# Designing a minibinder against YbeY

Let us begin with the surface our binder covers: a strand face lined with aromatic, aliphatic and charged side chains, bordered by helices and a loop rich in proline and phenylalanine. It belongs to endoribonuclease YbeY from a Nitrospinota bacterium.

Here is the target: MLLRKELRMEVLIKNQQKLFALDHKALRQRLDVIRKALRSEDDWFSVVFIRDEEMRELNSRYRGEGETTDVLAFPPADFFPPVSGQKEGKTFLGEVVICVDEVLRQAEAEAVDCGVLADHMLVHGLLHLKGYDHYTELEAARMSEEEKRIAFTLDREWLSRQKRENFE

And here is our 68-residue starting binder: MTKEERFEALKKAGKKFSDYIDDDLLDMAAEVLSDEDLEEMIEVFKSTDPAMEFPVRIYLLEVIRNNL

The two are predicted to dock like this:
Amino acid sequence: MLLRKELRMEVLIKNQQKLFALDHKALRQRLDVIRKALRSEDDWFSVVFIRDEEMRELNSRYRGEGETTDVLAFPPADFFPPVSGQKEGKTFLGEVVICVDEVLRQAEAEAVDCGVLADHMLVHGLLHLKGYDHYTELEAARMSEEEKRIAFTLDREWLSRQKRENFE
Amino acid sequence: MTKEERFEALKKAGKKFSDYIDDDLLDMAAEVLSDEDLEEMIEVFKSTDPAMEFPVRIYLLEVIRNNL
Repeated sequence: MLLRKELRMEVLIKNQQKLFALDHKALRQRLDVIRKALRSEDDWFSVVFIRDEEMRELNSRYRGEGETTDVLAFPPADFFPPVSGQKEGKTFLGEVVICVDEVLRQAEAEAVDCGVLADHMLVHGLLHLKGYDHYTELEAARMSEEEKRIAFTLDREWLSRQKRENFE
Repeated sequence: MTKEERFEALKKAGKKFSDYIDDDLLDMAAEVLSDEDLEEMIEVFKSTDPAMEFPVRIYLLEVIRNNL
């Protein structure tokens, strides 16, 4: 029942770690802001939070890199049978995988809030699922501009919500 | 087939996928998938290299969602 109800949501959250406490409600609210900023309100995707050990294996297996990383993005593969009877207007973007150990390390090193870094990693992964890249200087500049725009929108949206909650 | 028989069929076909495809996901698939989608999912499990487990997991999520 609980898993079934969650699977109907536009954002699926899978927590596979206990190092960092996840507030699923707050996270889902932030992801709704990100979806809006990405113009992906009709799309759905999954986010998975894991540890270094799992990320190292994923990065090795799917990117050929032997070390951990902060975020990976996995679009749906083209070689599986098409999903029959798909509902109109909804696109599955795929899955973003976040390494919480790396969030914590970067947060400490940069003296930045873990939630802010996690949001940036989510945006980065979702932009990849939407087809952005940073292989060339032009691609990197385009992706960076979009990342900055969305980060700015996130900051404004959370400030606006804070004001409403403080008056109510 | 009963839900339990459907679960065991998925579990058997997908036993090489134990890192990222857990029993909760297989249980949901056993409950909600049409007979046609169940048969196709079992075939995907049987025909896909274990190294591709994460892509298979992503596909399974999509199939389950489409059946809700």

Every structure and every effect on binding you will meet is computed, not measured.

The binder's fourth helix supplies most of the interface, helped by helices 2 and 3 and nearby loops. Each variant mutates the best design so far, which we call the baseline. Residues belong to the binder unless I assign them to the target.

## 1. L61F and L68F

Leu61, on helix 4, grazes the target's Leu7 and strand face, while the terminal Leu68 rests against target Leu7 and Arg8. With phenylalanine at both positions, the variant ranks worse. Phe61 packs against target Leu7 and Leu12, and Phe68 keeps its partners, but Arg65 loses target Arg8. The added bulk may crowd this corner.

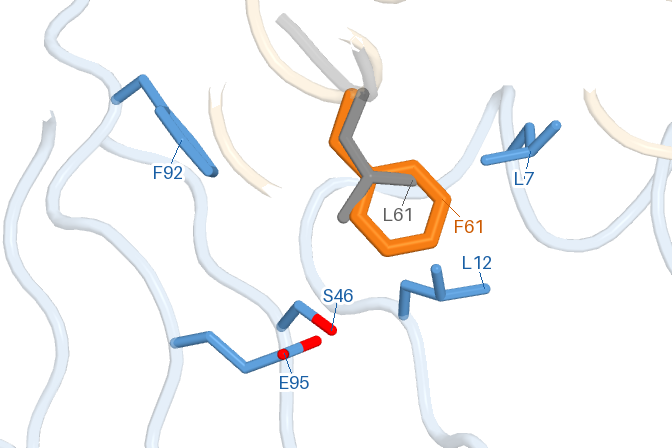
L61F near target Leu7, Leu12 and Phe92, with the old side chain gray, the new orange and target residues blue. Throughout, dashed lines are the polar contacts of just the one model drawn; the text goes by what most predictions agree on, which may be fewer bonds.

## 2. P55A and I58E

On helix 4, Pro55 meets target Tyr62 and Phe80, and Ile58 meets target Phe74, Phe92 and Glu95. This pair comes out far behind in the prediction, with no reliable pose. Placing a carboxylate among aromatic rings and beside another glutamate is a plausible cause, though losing the proline could also matter.

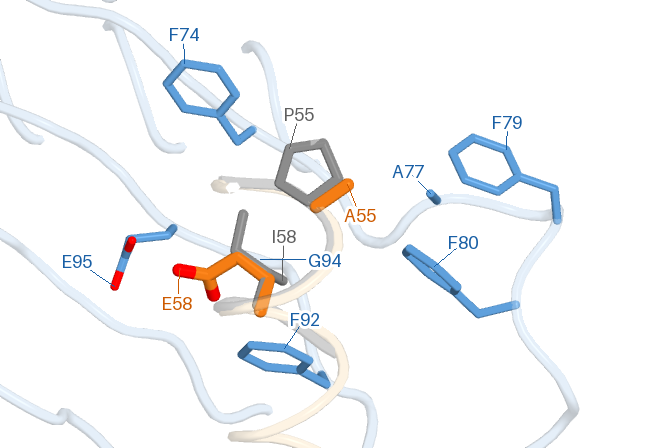
I58E and P55A overlaid on the earlier pose, near target Phe74, Phe80, Phe92 and Glu95.

## 3. E53K and L68R

Glu53, early in helix 4, brushes target Tyr62; Leu68 contacts target Leu7 and Arg8. The variant ranks far worse and cannot be placed with confidence. Perhaps the added positive charge is unwelcome near target Arg61 and Arg8.

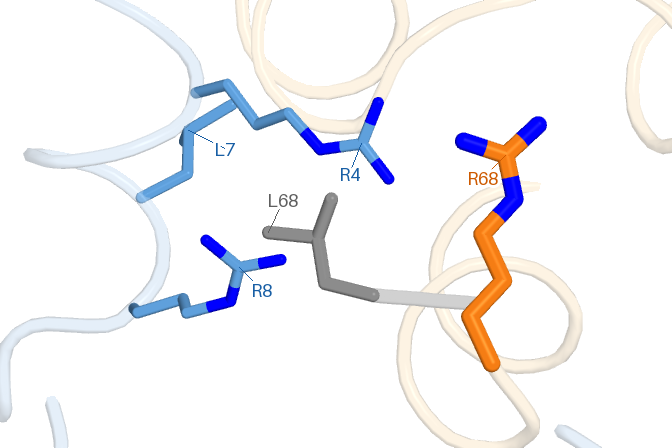
L68R overlaid on the earlier pose, beside target Arg4, Leu7 and Arg8.

## 4. A51E

The loop residue Ala51 hydrogen-bonds through its backbone to target Tyr62. The prediction is essentially unchanged, so we keep alanine. Glutamate makes the same bond, which needs no side-chain atoms.

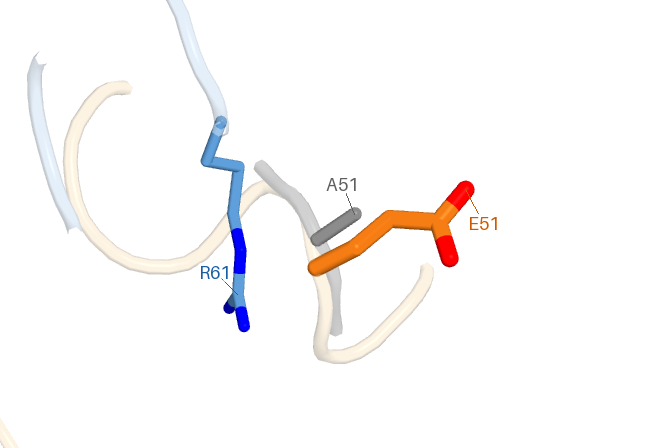
A51E beside target Arg61.

## 5. I58H and L61R

Ile58 sits against target Phe74, Phe92 and Glu95, and Leu61 makes only glancing contacts. These mutations are predicted to destabilize the complex. The binder adopts a different pose, with His58 against target Trp44 and Phe92, and Arg61 just reaching target Leu7. Polar side chains probably suit this largely hydrophobic patch poorly.

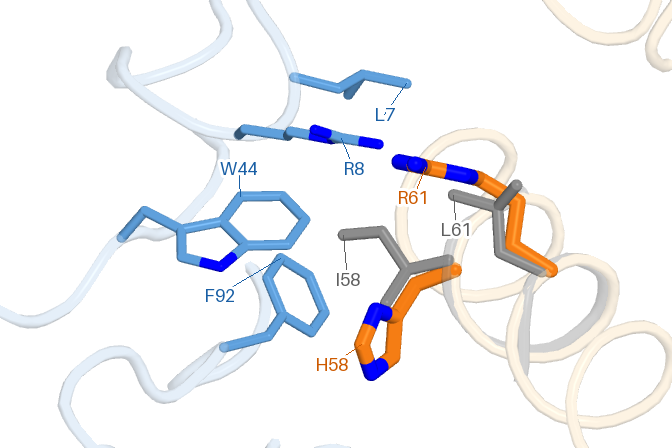
I58H and L61R near target Leu7, Trp44 and Phe92, with the old binder overlaid on the new pose.

## 6. M28Y and V32L

On helix 2, Met28 lies against target Leu3, Arg4 and Leu7, and Val32 skims target Arg4. The variant ranks about level, and the baseline stays. Tyr28 keeps both target leucines, while Leu32 finds no steady partner, suggesting a tolerant edge.

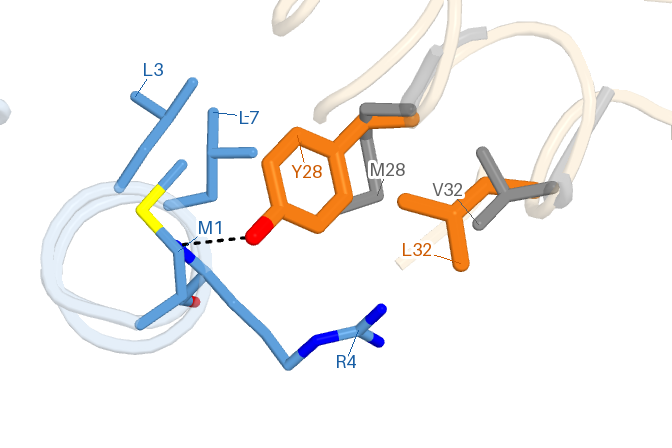
M28Y and V32L beside target Leu3, Arg4 and Leu7.

## 7. F54G and R57V

On helix 4, Phe54 nestles among target Leu58, Tyr62, Phe74, Glu95 and Val97, and Arg57 forms a salt bridge with target Glu95. The prediction puts this variant far behind, without a trustworthy pose. Glycine offers no side chain to pack and valine no charge to pair; either loss could be responsible.

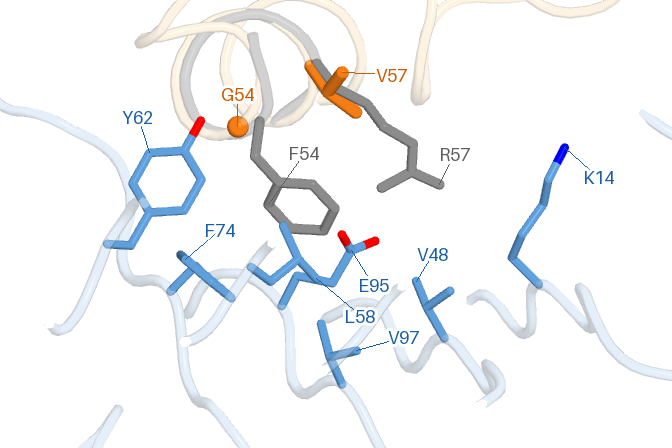
F54G and R57V overlaid on the earlier pose, near target Leu58, Tyr62, Phe74 and Glu95.

## 8. D24E and M52N

Asp24, on helix 2, hardly reaches target Leu3, and the loop residue Met52 leans on target Phe79. This variant comes out ahead in the prediction, and both mutations enter the baseline. Glu24 forms a salt bridge with target Lys14, while Asn52 only brushes target Tyr62 and Phe79. Glutamate's longer reach is an attractive explanation, but we cannot separate the two mutations.

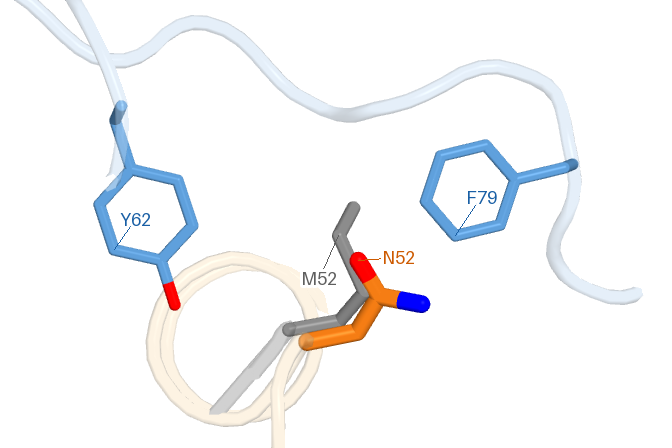
M52N beside target Tyr62 and Phe79.

## 9. L25Q and I58Y

Leu25, on helix 2, contacts target Lys14; Ile58 now touches target Phe74, Pro76 and Glu95. The result ranks far worse, and no dependable pose emerges. Tyrosine may be too large for this site, and glutamine may weaken the packing around helix 2.

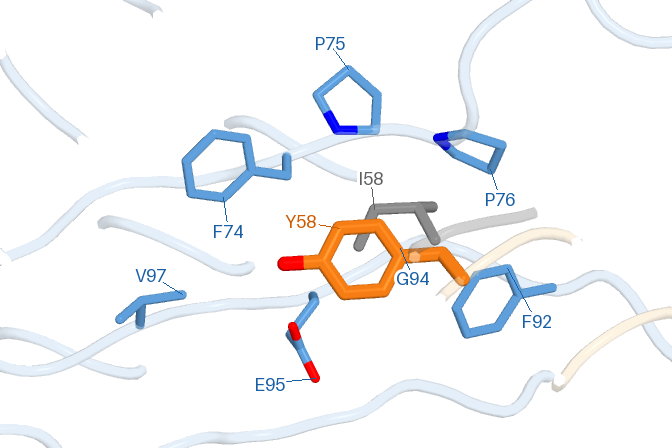
I58Y among target Phe74, Pro76, Phe92 and Glu95.

## 10. L25V and P55K

Leu25 rests on target Lys14, and Pro55 on target Tyr62, Phe79 and Phe80. Replacing both is predicted to destabilize the complex greatly. Val25 contacts target Leu3, and Lys55 meets target Ala77, Phe79 and Phe80, but Ala51 and Phe54 lose their backbone hydrogen bonds to target Tyr62. Proline's rigidity may help hold that backbone in position.

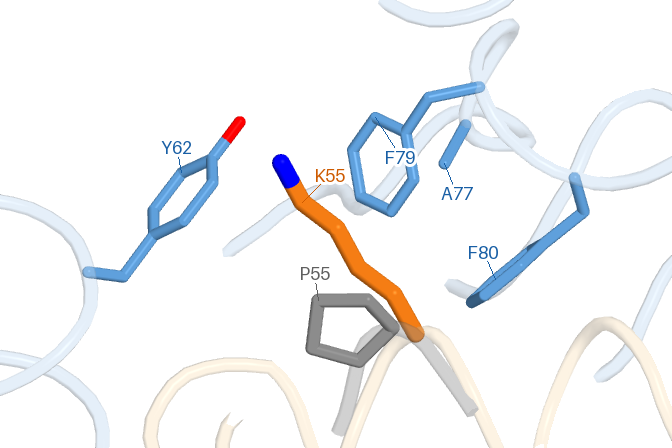
P55K among target Tyr62, Ala77, Phe79 and Phe80.

## 11. Y20L

Tyr20 reaches from a loop to target Glu54 and Leu58. This single mutation ranks far worse. Leu20 merely grazes target Gln16, and Phe54 loses its backbone bond to target Tyr62. The longer aromatic side chain seems to brace the binder against this target helix.

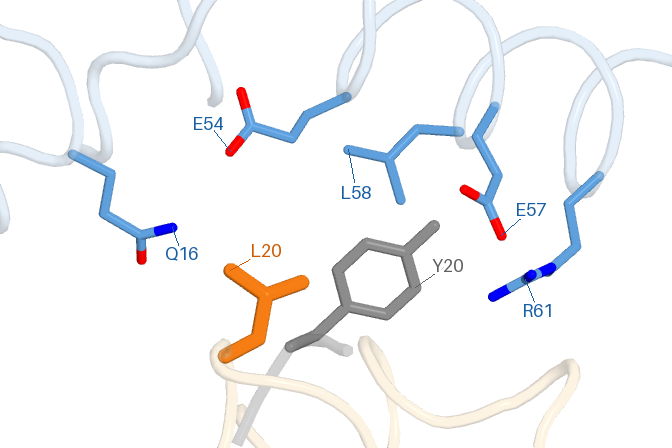
Y20L near target Gln16, Glu54, Leu58 and Arg61.

## 12. L68A

In the current baseline, the terminal Leu68 touches target Leu7. Alanine ranks better, and we carry it forward. Ala68 keeps that contact, and the distant Tyr20 gains target Arg61. A smaller terminus may let the binder settle differently, though the local contacts do not explain the gain.

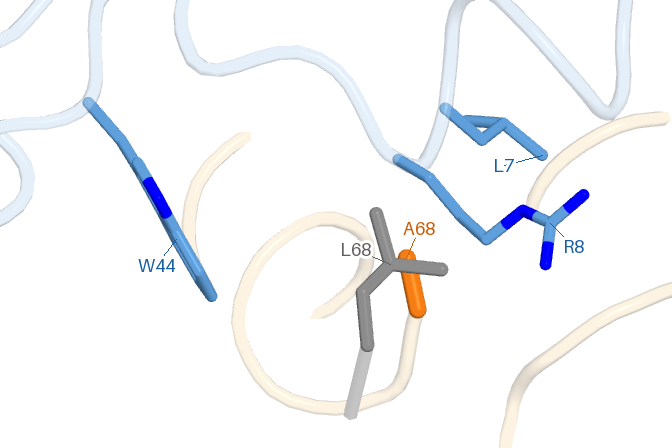
L68A beside target Leu7, Arg8 and Trp44.

## 13. I58L and A68I

Ile58 lies against target Phe74 and Pro76, and Ala68 against target Leu7. The pair comes out far behind in the prediction. Leu58 switches to target Phe92 and Glu95, Ile68 adds target Arg8, and Glu24 loses its salt bridge. Altered branching at 58, renewed bulk at 68, or both may unsettle the fit.

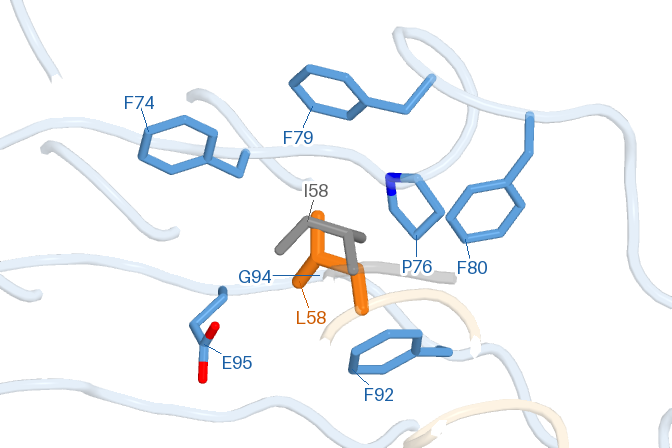
I58L among target Phe74, Pro76, Phe92 and Glu95.

## 14. N52F and R57Y

Asn52 now contacts target Phe79, and Arg57 pairs with target Glu95. With two aromatic replacements, the design ranks worse. Phe52 makes little contact. Tyr57 hydrogen-bonds to target Lys14 and Glu95, but Asp22 and Glu24 lose their salt bridges to that lysine. The new bonds probably fail to repay the lost charge pairs.

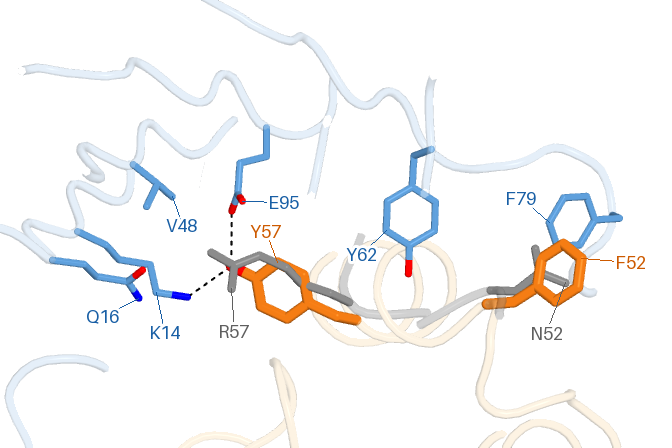
R57Y and N52F near target Lys14, Tyr62, Phe79 and Glu95.

## 15. L61R and E62K

These helix 4 neighbors both touch target Phe92, and Glu62 also meets target Val83 and hydrogen-bonds to target Gln86. The mutations are predicted to destabilize the complex severely, leaving the pose uncertain. Two positive charges may be hard to accommodate against this hydrophobic surface.

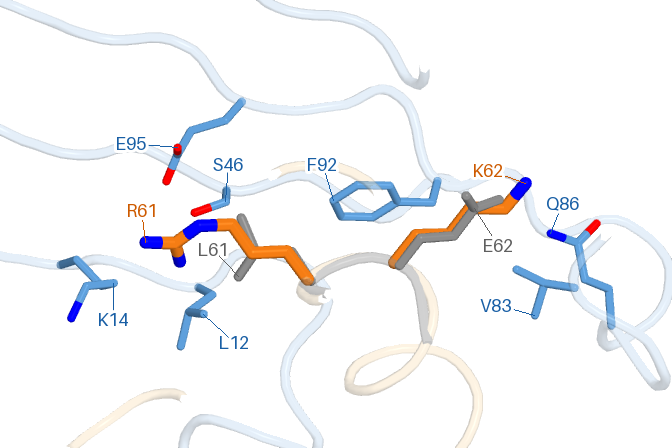
E62K and L61R overlaid on the earlier pose, near target Lys14, Val83, Gln86 and Phe92.

## 16. F54M and R65A

Phe54 contacts target Leu58, Tyr62, Phe74 and Val97. Arg65, late in helix 4, hydrogen-bonds to the backbone of target Glu6, Leu7 and Met9, and lies against target Trp44 and Phe92. The variant ranks better, and we keep both mutations. Met54 retains target Tyr62 and Phe74, and Ala65 retains target Trp44. Elsewhere, Tyr20 gains target Tyr62, and Pro50 gains a backbone hydrogen bond to target Arg61. Slimmer side chains may improve the overall seating, though neither mutation can take sole credit.

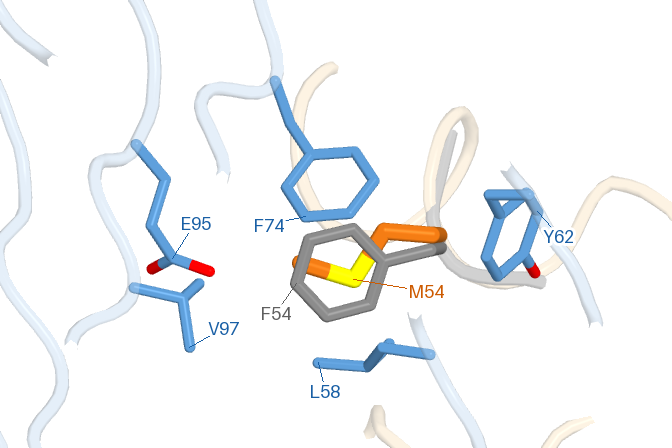
F54M among target Leu58, Tyr62, Phe74 and Val97.

## What this target wants

The best design carries D24E, M52N, F54M, R65A and L68A. It ranks far better than the start, with a confidently predicted interface.

Here is its sequence: MTKEERFEALKKAGKKFSDYIDDELLDMAAEVLSDEDLEEMIEVFKSTDPANEMPVRIYLLEVIANNA

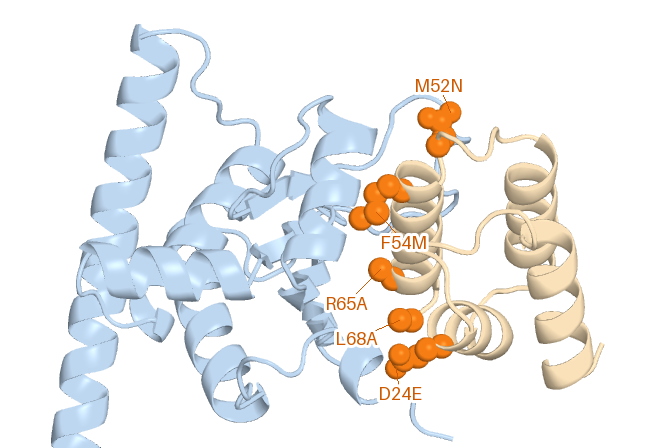
The final complex, with the target pale blue, the binder pale orange and side chains that differ from the start as orange spheres.

The predictions favor a hydrophobic center on helix 4: Met54, Pro55, Ile58 and Tyr59 cover the target's Tyr62, Phe74 and proline-rich loop, while Leu61 and Glu62 meet target Phe92. Alongside it, they favor aromatic Tyr20 against target Leu58, and backbone hydrogen bonds to target Arg61 and Tyr62. The favored charge pairs put Asp22 and Glu24 with target Lys14, and Arg57 with target Glu95. Near target Trp44, small side chains at 65 and 68 suffice.

Since most mutations come in pairs, the warnings are tentative: avoid replacing Ile58 or Pro55, shortening Tyr20, stripping the side chain from 54, or putting positive charge at 61, 62 or 68. Above all, the predictions favor a good fit across the whole surface, even when an individual side chain gives up contacts.